# Tuning a nanobody against a bacterial ABM domain protein

The target, a bacterial ABM domain-containing protein: MFVHMSIHSPRDAFRDHLRDSMHRFGGALENVDGFIDGGVFEDEKTGQLIGMCRWRSRQDMEENIHVAAEAVQHDDFDRWEYNPPTSFLLEEK

The starting binder, a 113-residue nanobody: DVQLVESGGGLVQPGGSLRLSCAASESISDDDMLAWYRQGPGEQRELVAVIVGPSTTHYADSVKGRFTISRDNAKNMVYLLMSNLRPEDTAVYYCNRLPRGPWGQGTQVTVSS

Predicted complex (target, then binder):
Amino acid sequence: MFVHMSIHSPRDAFRDHLRDSMHRFGGALENVDGFIDGGVFEDEKTGQLIGMCRWRSRQDMEENIHVAAEAVQHDDFDRWEYNPPTSFLLEEK
Amino acid sequence: DVQLVESGGGLVQPGGSLRLSCAASESISDDDMLAWYRQGPGEQRELVAVIVGPSTTHYADSVKGRFTISRDNAKNMVYLLMSNLRPEDTAVYYCNRLPRGPWGQGTQVTVSS
């Protein structure tokens, strides 16, 4: 199992825009072969939004993640976020 | 923060070619998902090409067969080779890291006779 995770810092005025974008990112992958599931989470302490996408393998992610990138290609992230997201590529051990 | 600086744009005639370069301020690796976007006059920024891992590439339909994205991790560079350019390819081109890093200033490509 392979996980793509991202941590986002929304500006208060644009929290809903960013949350919607993260749902569209994961939603675009629902029927992609090798995609297991995804979710959008809020850290209750910091208010950061965390996206997680689980994949059968790294190769499945590499071949298909562009479908999600296309779904959010028009979003104005510079306006919506304080910082670029921190991302992680995680292999189950 | 990784900074990405685009260069190589210019004025070119229809049918011409250009190679855009993107220099990263920090080491890039096959774990980085890298992309080119463009924004034409009065248009939204759109995804043009993506490279994921060492060699997995994807292209917007409008550029498929004409543009090639590549990476050179040893030089911290991403490239976009554009051939058979058309007036509708006129845009500011941006390099970025997915899901998203900061936007650079971009490099202007103008295709005009």

The site spans a helical stretch from target Arg58 to Asp78, strand residues such as His4 and Leu89, and loop residues including Pro84 and Pro85. Binder Asp31, in CDR1, forms a salt bridge with target Arg58. CDR2 lies against Glu62 through His66, the framework meets Ala69 through His74, and CDR3 reaches Phe77, Glu81 and the two prolines.

All structures and outcomes here are computed predictions, not measurements. Numbering runs sequentially along each chain. Every swap is in the binder, and each variant is compared with the parent, the best design so far.

## V52R and P99M

This variant's predicted affinity falls sharply, and no reliable pose emerges. In the parent, CDR2's Val52 rests on target Glu62 and Ile65, and CDR3's Pro99 on Pro85. The longer replacements may not fit, but either could be responsible.

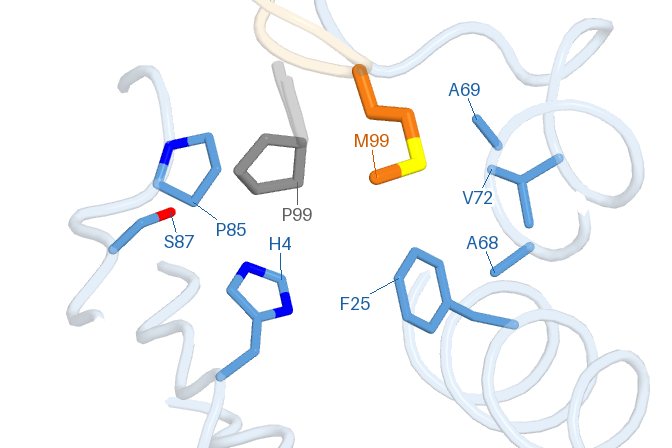
P99M near target Phe25, Ala69 and Pro85, with the old side chain gray, the new one orange and target residues blue. In every panel, a dashed line is a polar contact in that particular model; only those that persist from model to model count as bonds in the text.

## G53S and P102V

Predicted binding after these swaps is about unchanged. Ser53 only grazes target Glu62, as glycine did, and Val102 takes over proline's contact with Pro84. The binder's CDR1 loses contact with target Leu89 and His4, at little apparent cost.

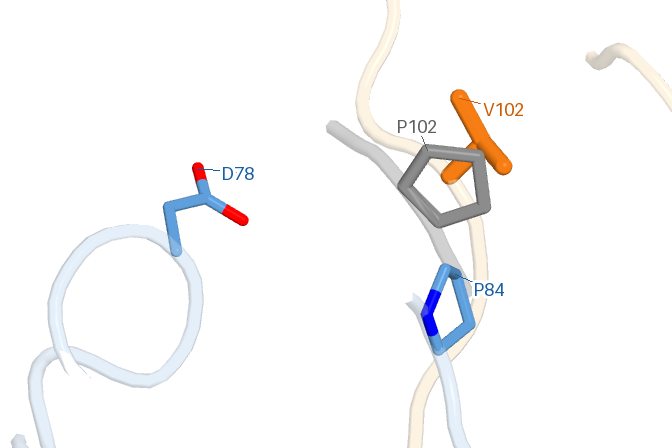
P102V beside target Asp78 and Pro84.

## V52T and G101Y

Here's the deal with this variant: it is predicted to bind better, and becomes the parent. Thr52 gives up valine's contact with target Ile65 but stays against Glu62 and hydrogen-bonds to its backbone. Threonine offers a hydroxyl in nearly valine's shape, a plausible source of the gain. Tyr101, in CDR3, only brushes target Asp78 and Pro84, though its share cannot be separated.

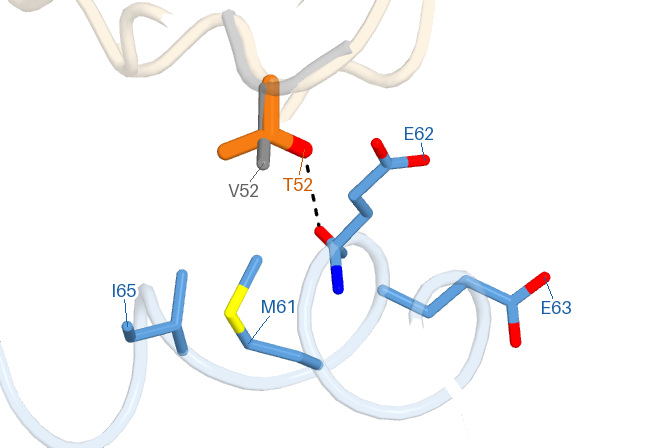
V52T among target Met61, Glu62, Glu63 and Ile65.

## T56K and L98Y

With these installed, the nanobody is expected to be a weaker binder. In CDR2, Lys56 trades threonine's contact with target Glu63 for a salt bridge to Glu62 and a hydrogen bond to the Gln59 backbone. In CDR3, Tyr98 meets target Phe25 instead of leucine's partner, Ala69. An attractive new charge pair is not enough to carry this combination.

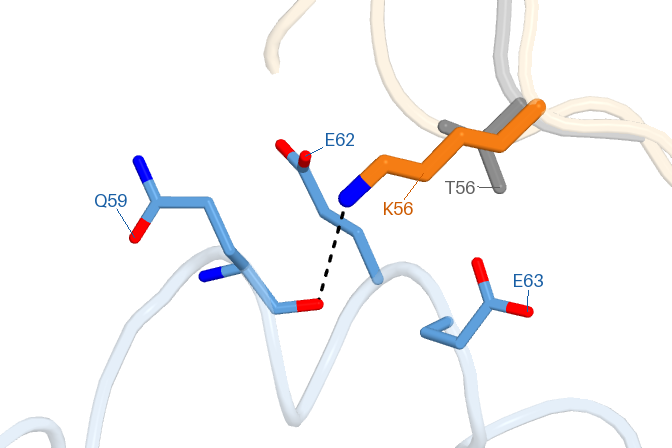
T56K with target Gln59, Glu62 and Glu63.

## H58L and R100M

Predicted affinity drops steeply. Leu58, in CDR2, still touches target Glu63 and His66 but cannot make histidine's hydrogen bonds to them. Met100 keeps arginine's contact with target Phe77 and adds His8, Met22 and Phe25, while binder Leu47 loses Ala69 and Gln73. The extra nonpolar contact apparently fails to offset these losses.

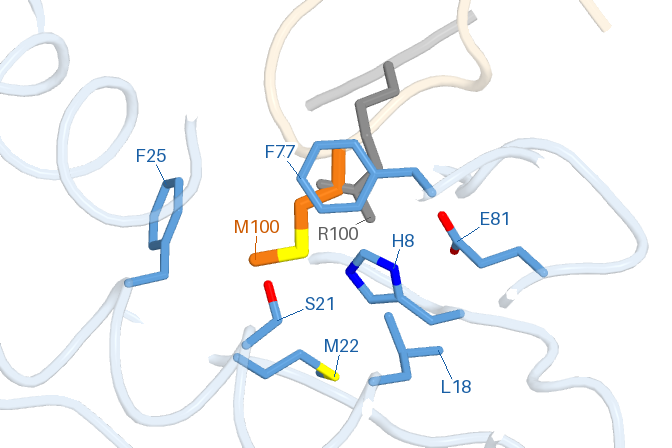
R100M near target His8, Met22, Phe25 and Phe77.

## R100F and Y101N

Modelled binding improves, and this variant becomes the parent, with Thr52 retained. In the previous parent, Arg100 leans only on target Phe77, whereas Phe100 lies against Phe77, Asp78 and Pro85. A flat ring should suit that aromatic and proline surface. Asn101 has no lasting target contact, and binder Asp1 now reaches Pro84. Neither swap is tested alone.

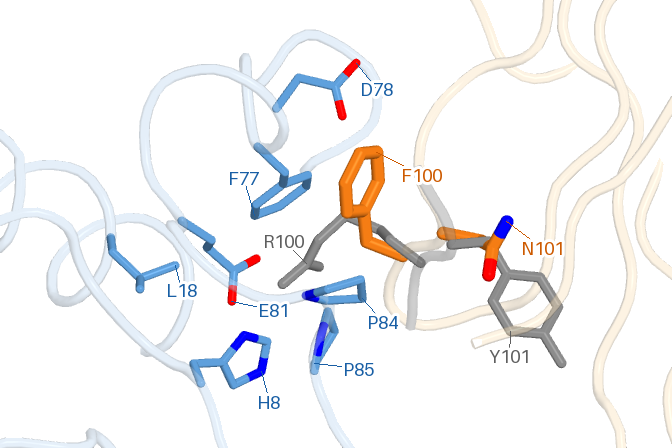
R100F and Y101N near target Phe77, Asp78, Pro84 and Pro85.

## P99V and F100G

This variant is predicted to bind about as well as the parent, which stays. Gly100 gives up the ring's contacts, but Val99 moves from target Pro85 to Ala69, Val72 and Phe77. Binder Asn101 also reaches Phe77 and hydrogen-bonds to Glu81, so the neighbors may be covering for the missing ring.

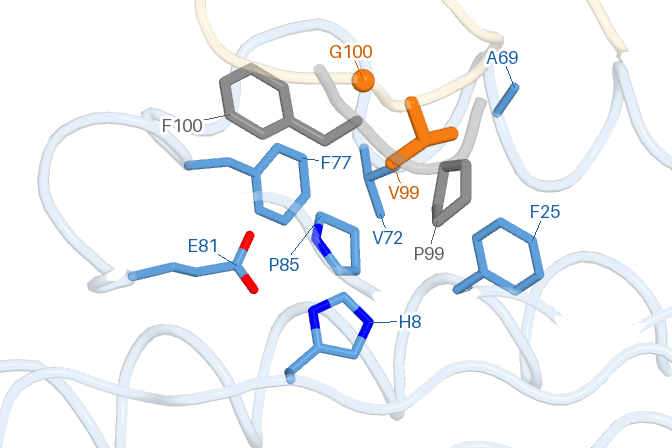
P99V and F100G near target Ala69, Val72, Phe77 and Pro85.

## I28L and F100G

These swaps make for a weaker predicted binder. Position 28, in CDR1, has no stable target contact with either side chain. Gly100 merely skims target Pro85, and binder Leu98 loses Ala69. Although Pro99 gains target Ser87, nothing appears to replace the ring on Phe77.

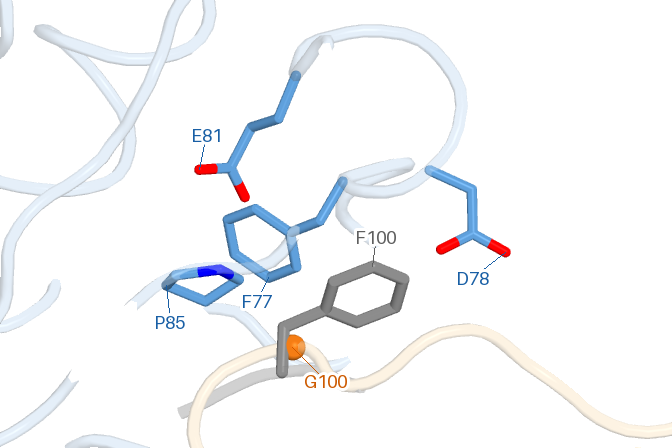
F100G with target Phe77, Asp78, Glu81 and Pro85.

## G53S and L98P

Computed affinity decreases sharply, with no dependable pose. G53S was tolerated earlier, in a different parent, so suspicion falls on Pro98. It removes the leucine that rests on target Ala69 and constrains the CDR3 backbone.

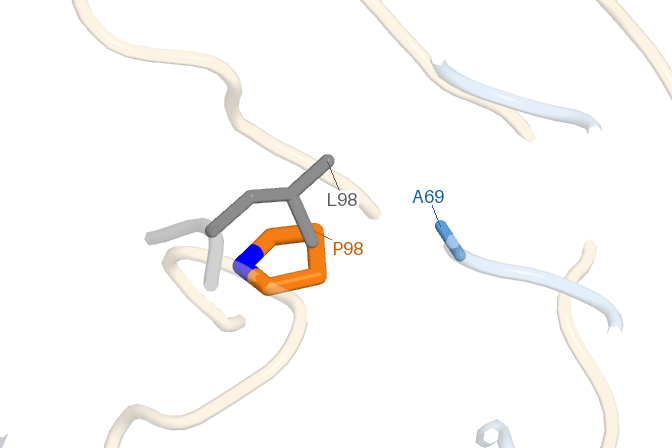
L98P beside target Ala69.

## D31G and T52N

Predicted binding is greatly reduced. Asn52 preserves threonine's contact and backbone hydrogen bond with target Glu62. Gly31, however, loses the salt bridge to Arg58 and most of the contact with Leu89, making it the likelier culprit. Binder Tyr37 and Val50 also lose target Gln73 and His66, respectively.

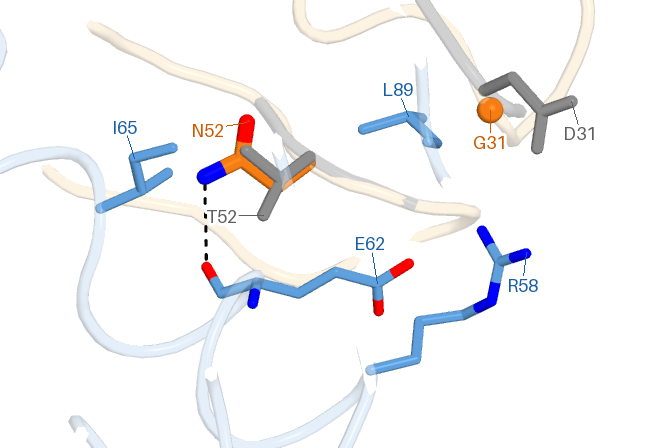
T52N and D31G with target Arg58, Glu62, Ile65 and Leu89.

## H58Y and F100G

The prediction here is roughly equal binding, and the parent stays. Tyr58 retains contact with target His66 but none of histidine's hydrogen bonds, and Gly100 only grazes its surroundings. New hydrogen bonds may compensate: binder Arg45 reaches the backbone of target Gln73 and Asp75, and binder Thr56 reaches Glu62.

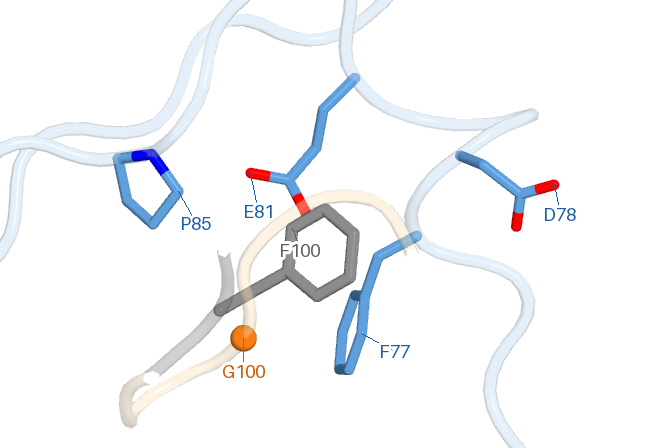
F100G near target Phe77, Glu81 and Pro85.

## D30M and L98T

With this pair, the nanobody is expected to bind far more weakly. Met30, in CDR1, loses aspartate's faint contact with target Arg58, and the shorter Thr98 hardly reaches Ala69. Binder Asp31 ends up near target Glu62, where like charges should repel, and Thr52 loses its hydrogen bond.

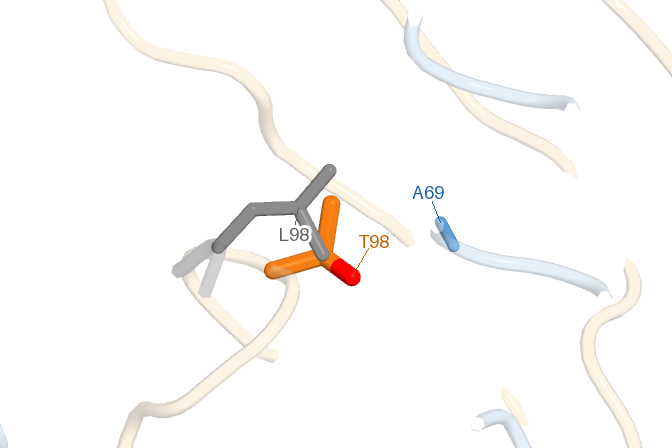
L98T beside target Ala69.

## T52Y and T56N

Predicted affinity falls a long way, and no trustworthy pose is found. The parent's two threonines sit against target Glu62 and Glu63. Tyrosine, like arginine earlier, may be too large for position 52, although Asn56 could contribute.

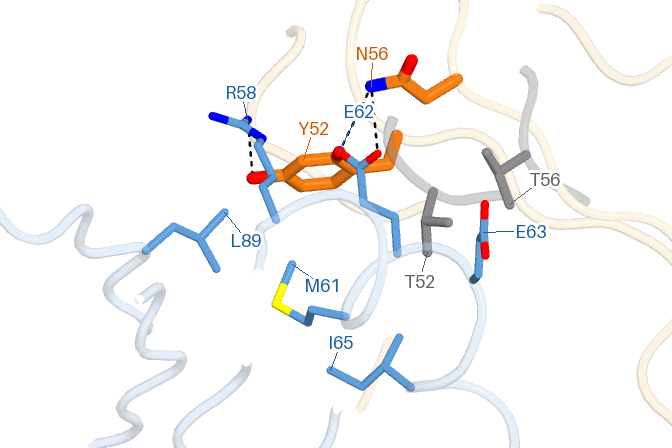
T52Y and T56N near target Arg58, Glu62, Glu63 and Ile65.

## D31I and V50F

Modelled binding is much reduced. Ile31 keeps the contact with target Leu89 but cannot form a salt bridge with Arg58. In CDR2, Phe50 extends valine's His66 contact to Ile65 and Ala69, while framework Tyr37 and Leu47 lose Gln73. Both the missing charge and the added bulk could be to blame.

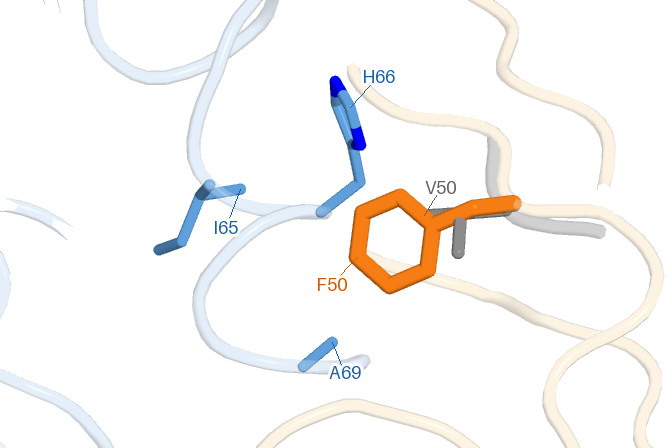
V50F against target Ile65, His66 and Ala69.

## L98Y and F100Y

This variant is predicted to bind less well. Tyr98 adds target Ile65 to Ala69, and Tyr100 keeps Phe77 and Pro85 while exchanging Asp78 for His8 and Phe25. Yet binder Thr52 loses its hydrogen bond and Val50 leaves His66, suggesting that a bulkier CDR3 unsettles CDR2.

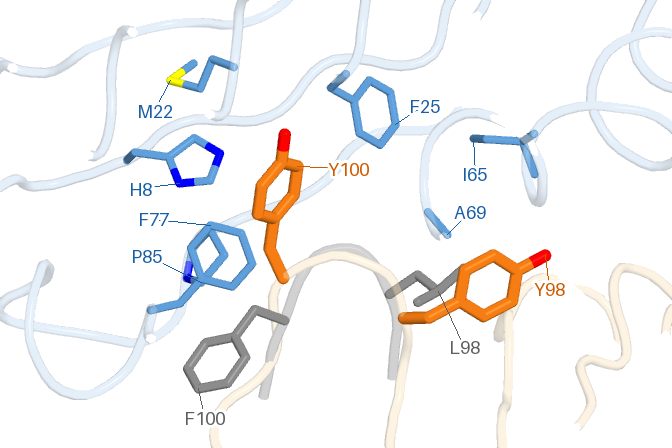
F100Y and L98Y among target Phe25, Ile65, Ala69, Phe77 and Pro85.

## L98W and P99H

These swaps yield a poorer binder in the prediction. Trp98 meets target His4 instead of Ala69, and His99 leaves Pro85 to hydrogen-bond with Ser87. Binder Phe100 also loses Asp78. CDR3 seems to shift toward the target's strands, onto less useful contacts.

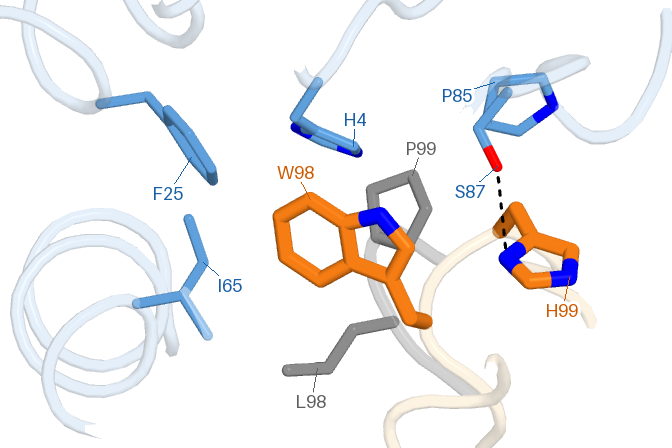
P99H and L98W near target His4, Pro85 and Ser87, with the old binder laid onto the new pose.

## G53Y and P99E

Predicted affinity decreases. Where glycine only brushed target Glu62, Tyr53 touches Arg58 and Glu62 and adds a backbone hydrogen bond. Glu99 leaves Pro85 for Phe25, a nonpolar partner that probably suits its charge poorly. Binder Met33, Tyr37 and Val50 also lose contacts.

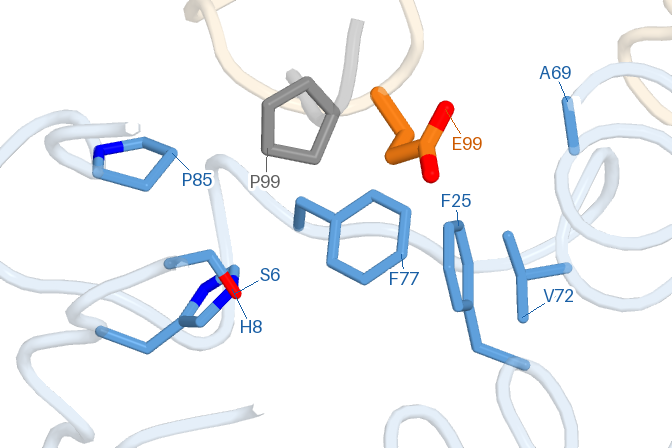
P99E near target Phe25, Phe77 and Pro85.

## G53A and F100L

Computed binding is much weaker. Ala53 settles against target Glu62, while Leu100 keeps Phe77 but loses Asp78 and Pro85. These modest contact changes do not explain so large a drop, especially as glycine at 100 was sometimes tolerated.

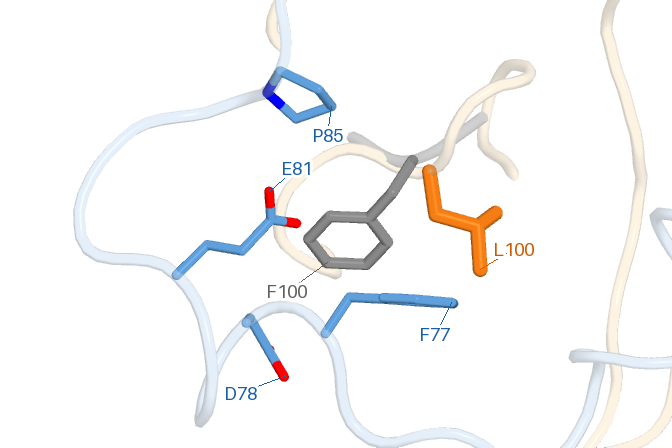
F100L with target Phe77, Asp78 and Pro85.

## The final design

The best design overall is the R100F and Y101N variant: DVQLVESGGGLVQPGGSLRLSCAASESISDDDMLAWYRQGPGEQRELVAVITGPSTTHYADSVKGRFTISRDNAKNMVYLLMSNLRPEDTAVYYCNRLPFNPWGQGTQVTVSS

It differs from the start by V52T, R100F and G101N. It is predicted to bind far better, with a confidently modelled interface.

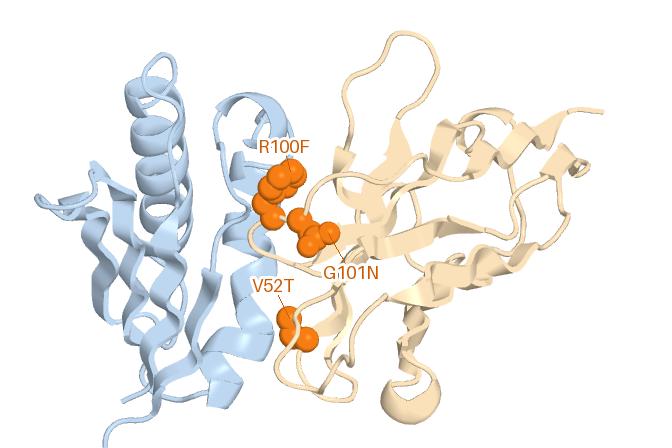
The final complex, with the target pale blue, the binder pale orange and side chains that differ from the start as orange spheres.

## What this target wants

Along the target's helical stretch, the predictions favor an acidic binder residue at 31 to pair with Arg58, and a compact threonine at 52 to hydrogen-bond with the Glu62 backbone. Binder His58 offers hydrogen bonds to target Glu63 and His66, though tyrosine is tolerated in one combination. Framework Tyr37, Gln44, Arg45 and Leu47 cover the target from Ala69 to His74.

In CDR3, the predictions favor leucine at 98 against target Ala69, a small nonpolar residue at 99, and phenylalanine at 100 across Phe77, Asp78 and Pro85. Glycine at 100 keeps pace only when other contacts appear to compensate. Position 101 needs no steady target contact.

Because the swaps come in pairs, the warnings are inferences. The predictions argue against removing the charge at 31, replacing Leu98, putting bulky residues at 50, 52 or 99, and adding contacts in one loop at the expense of the rest of the interface.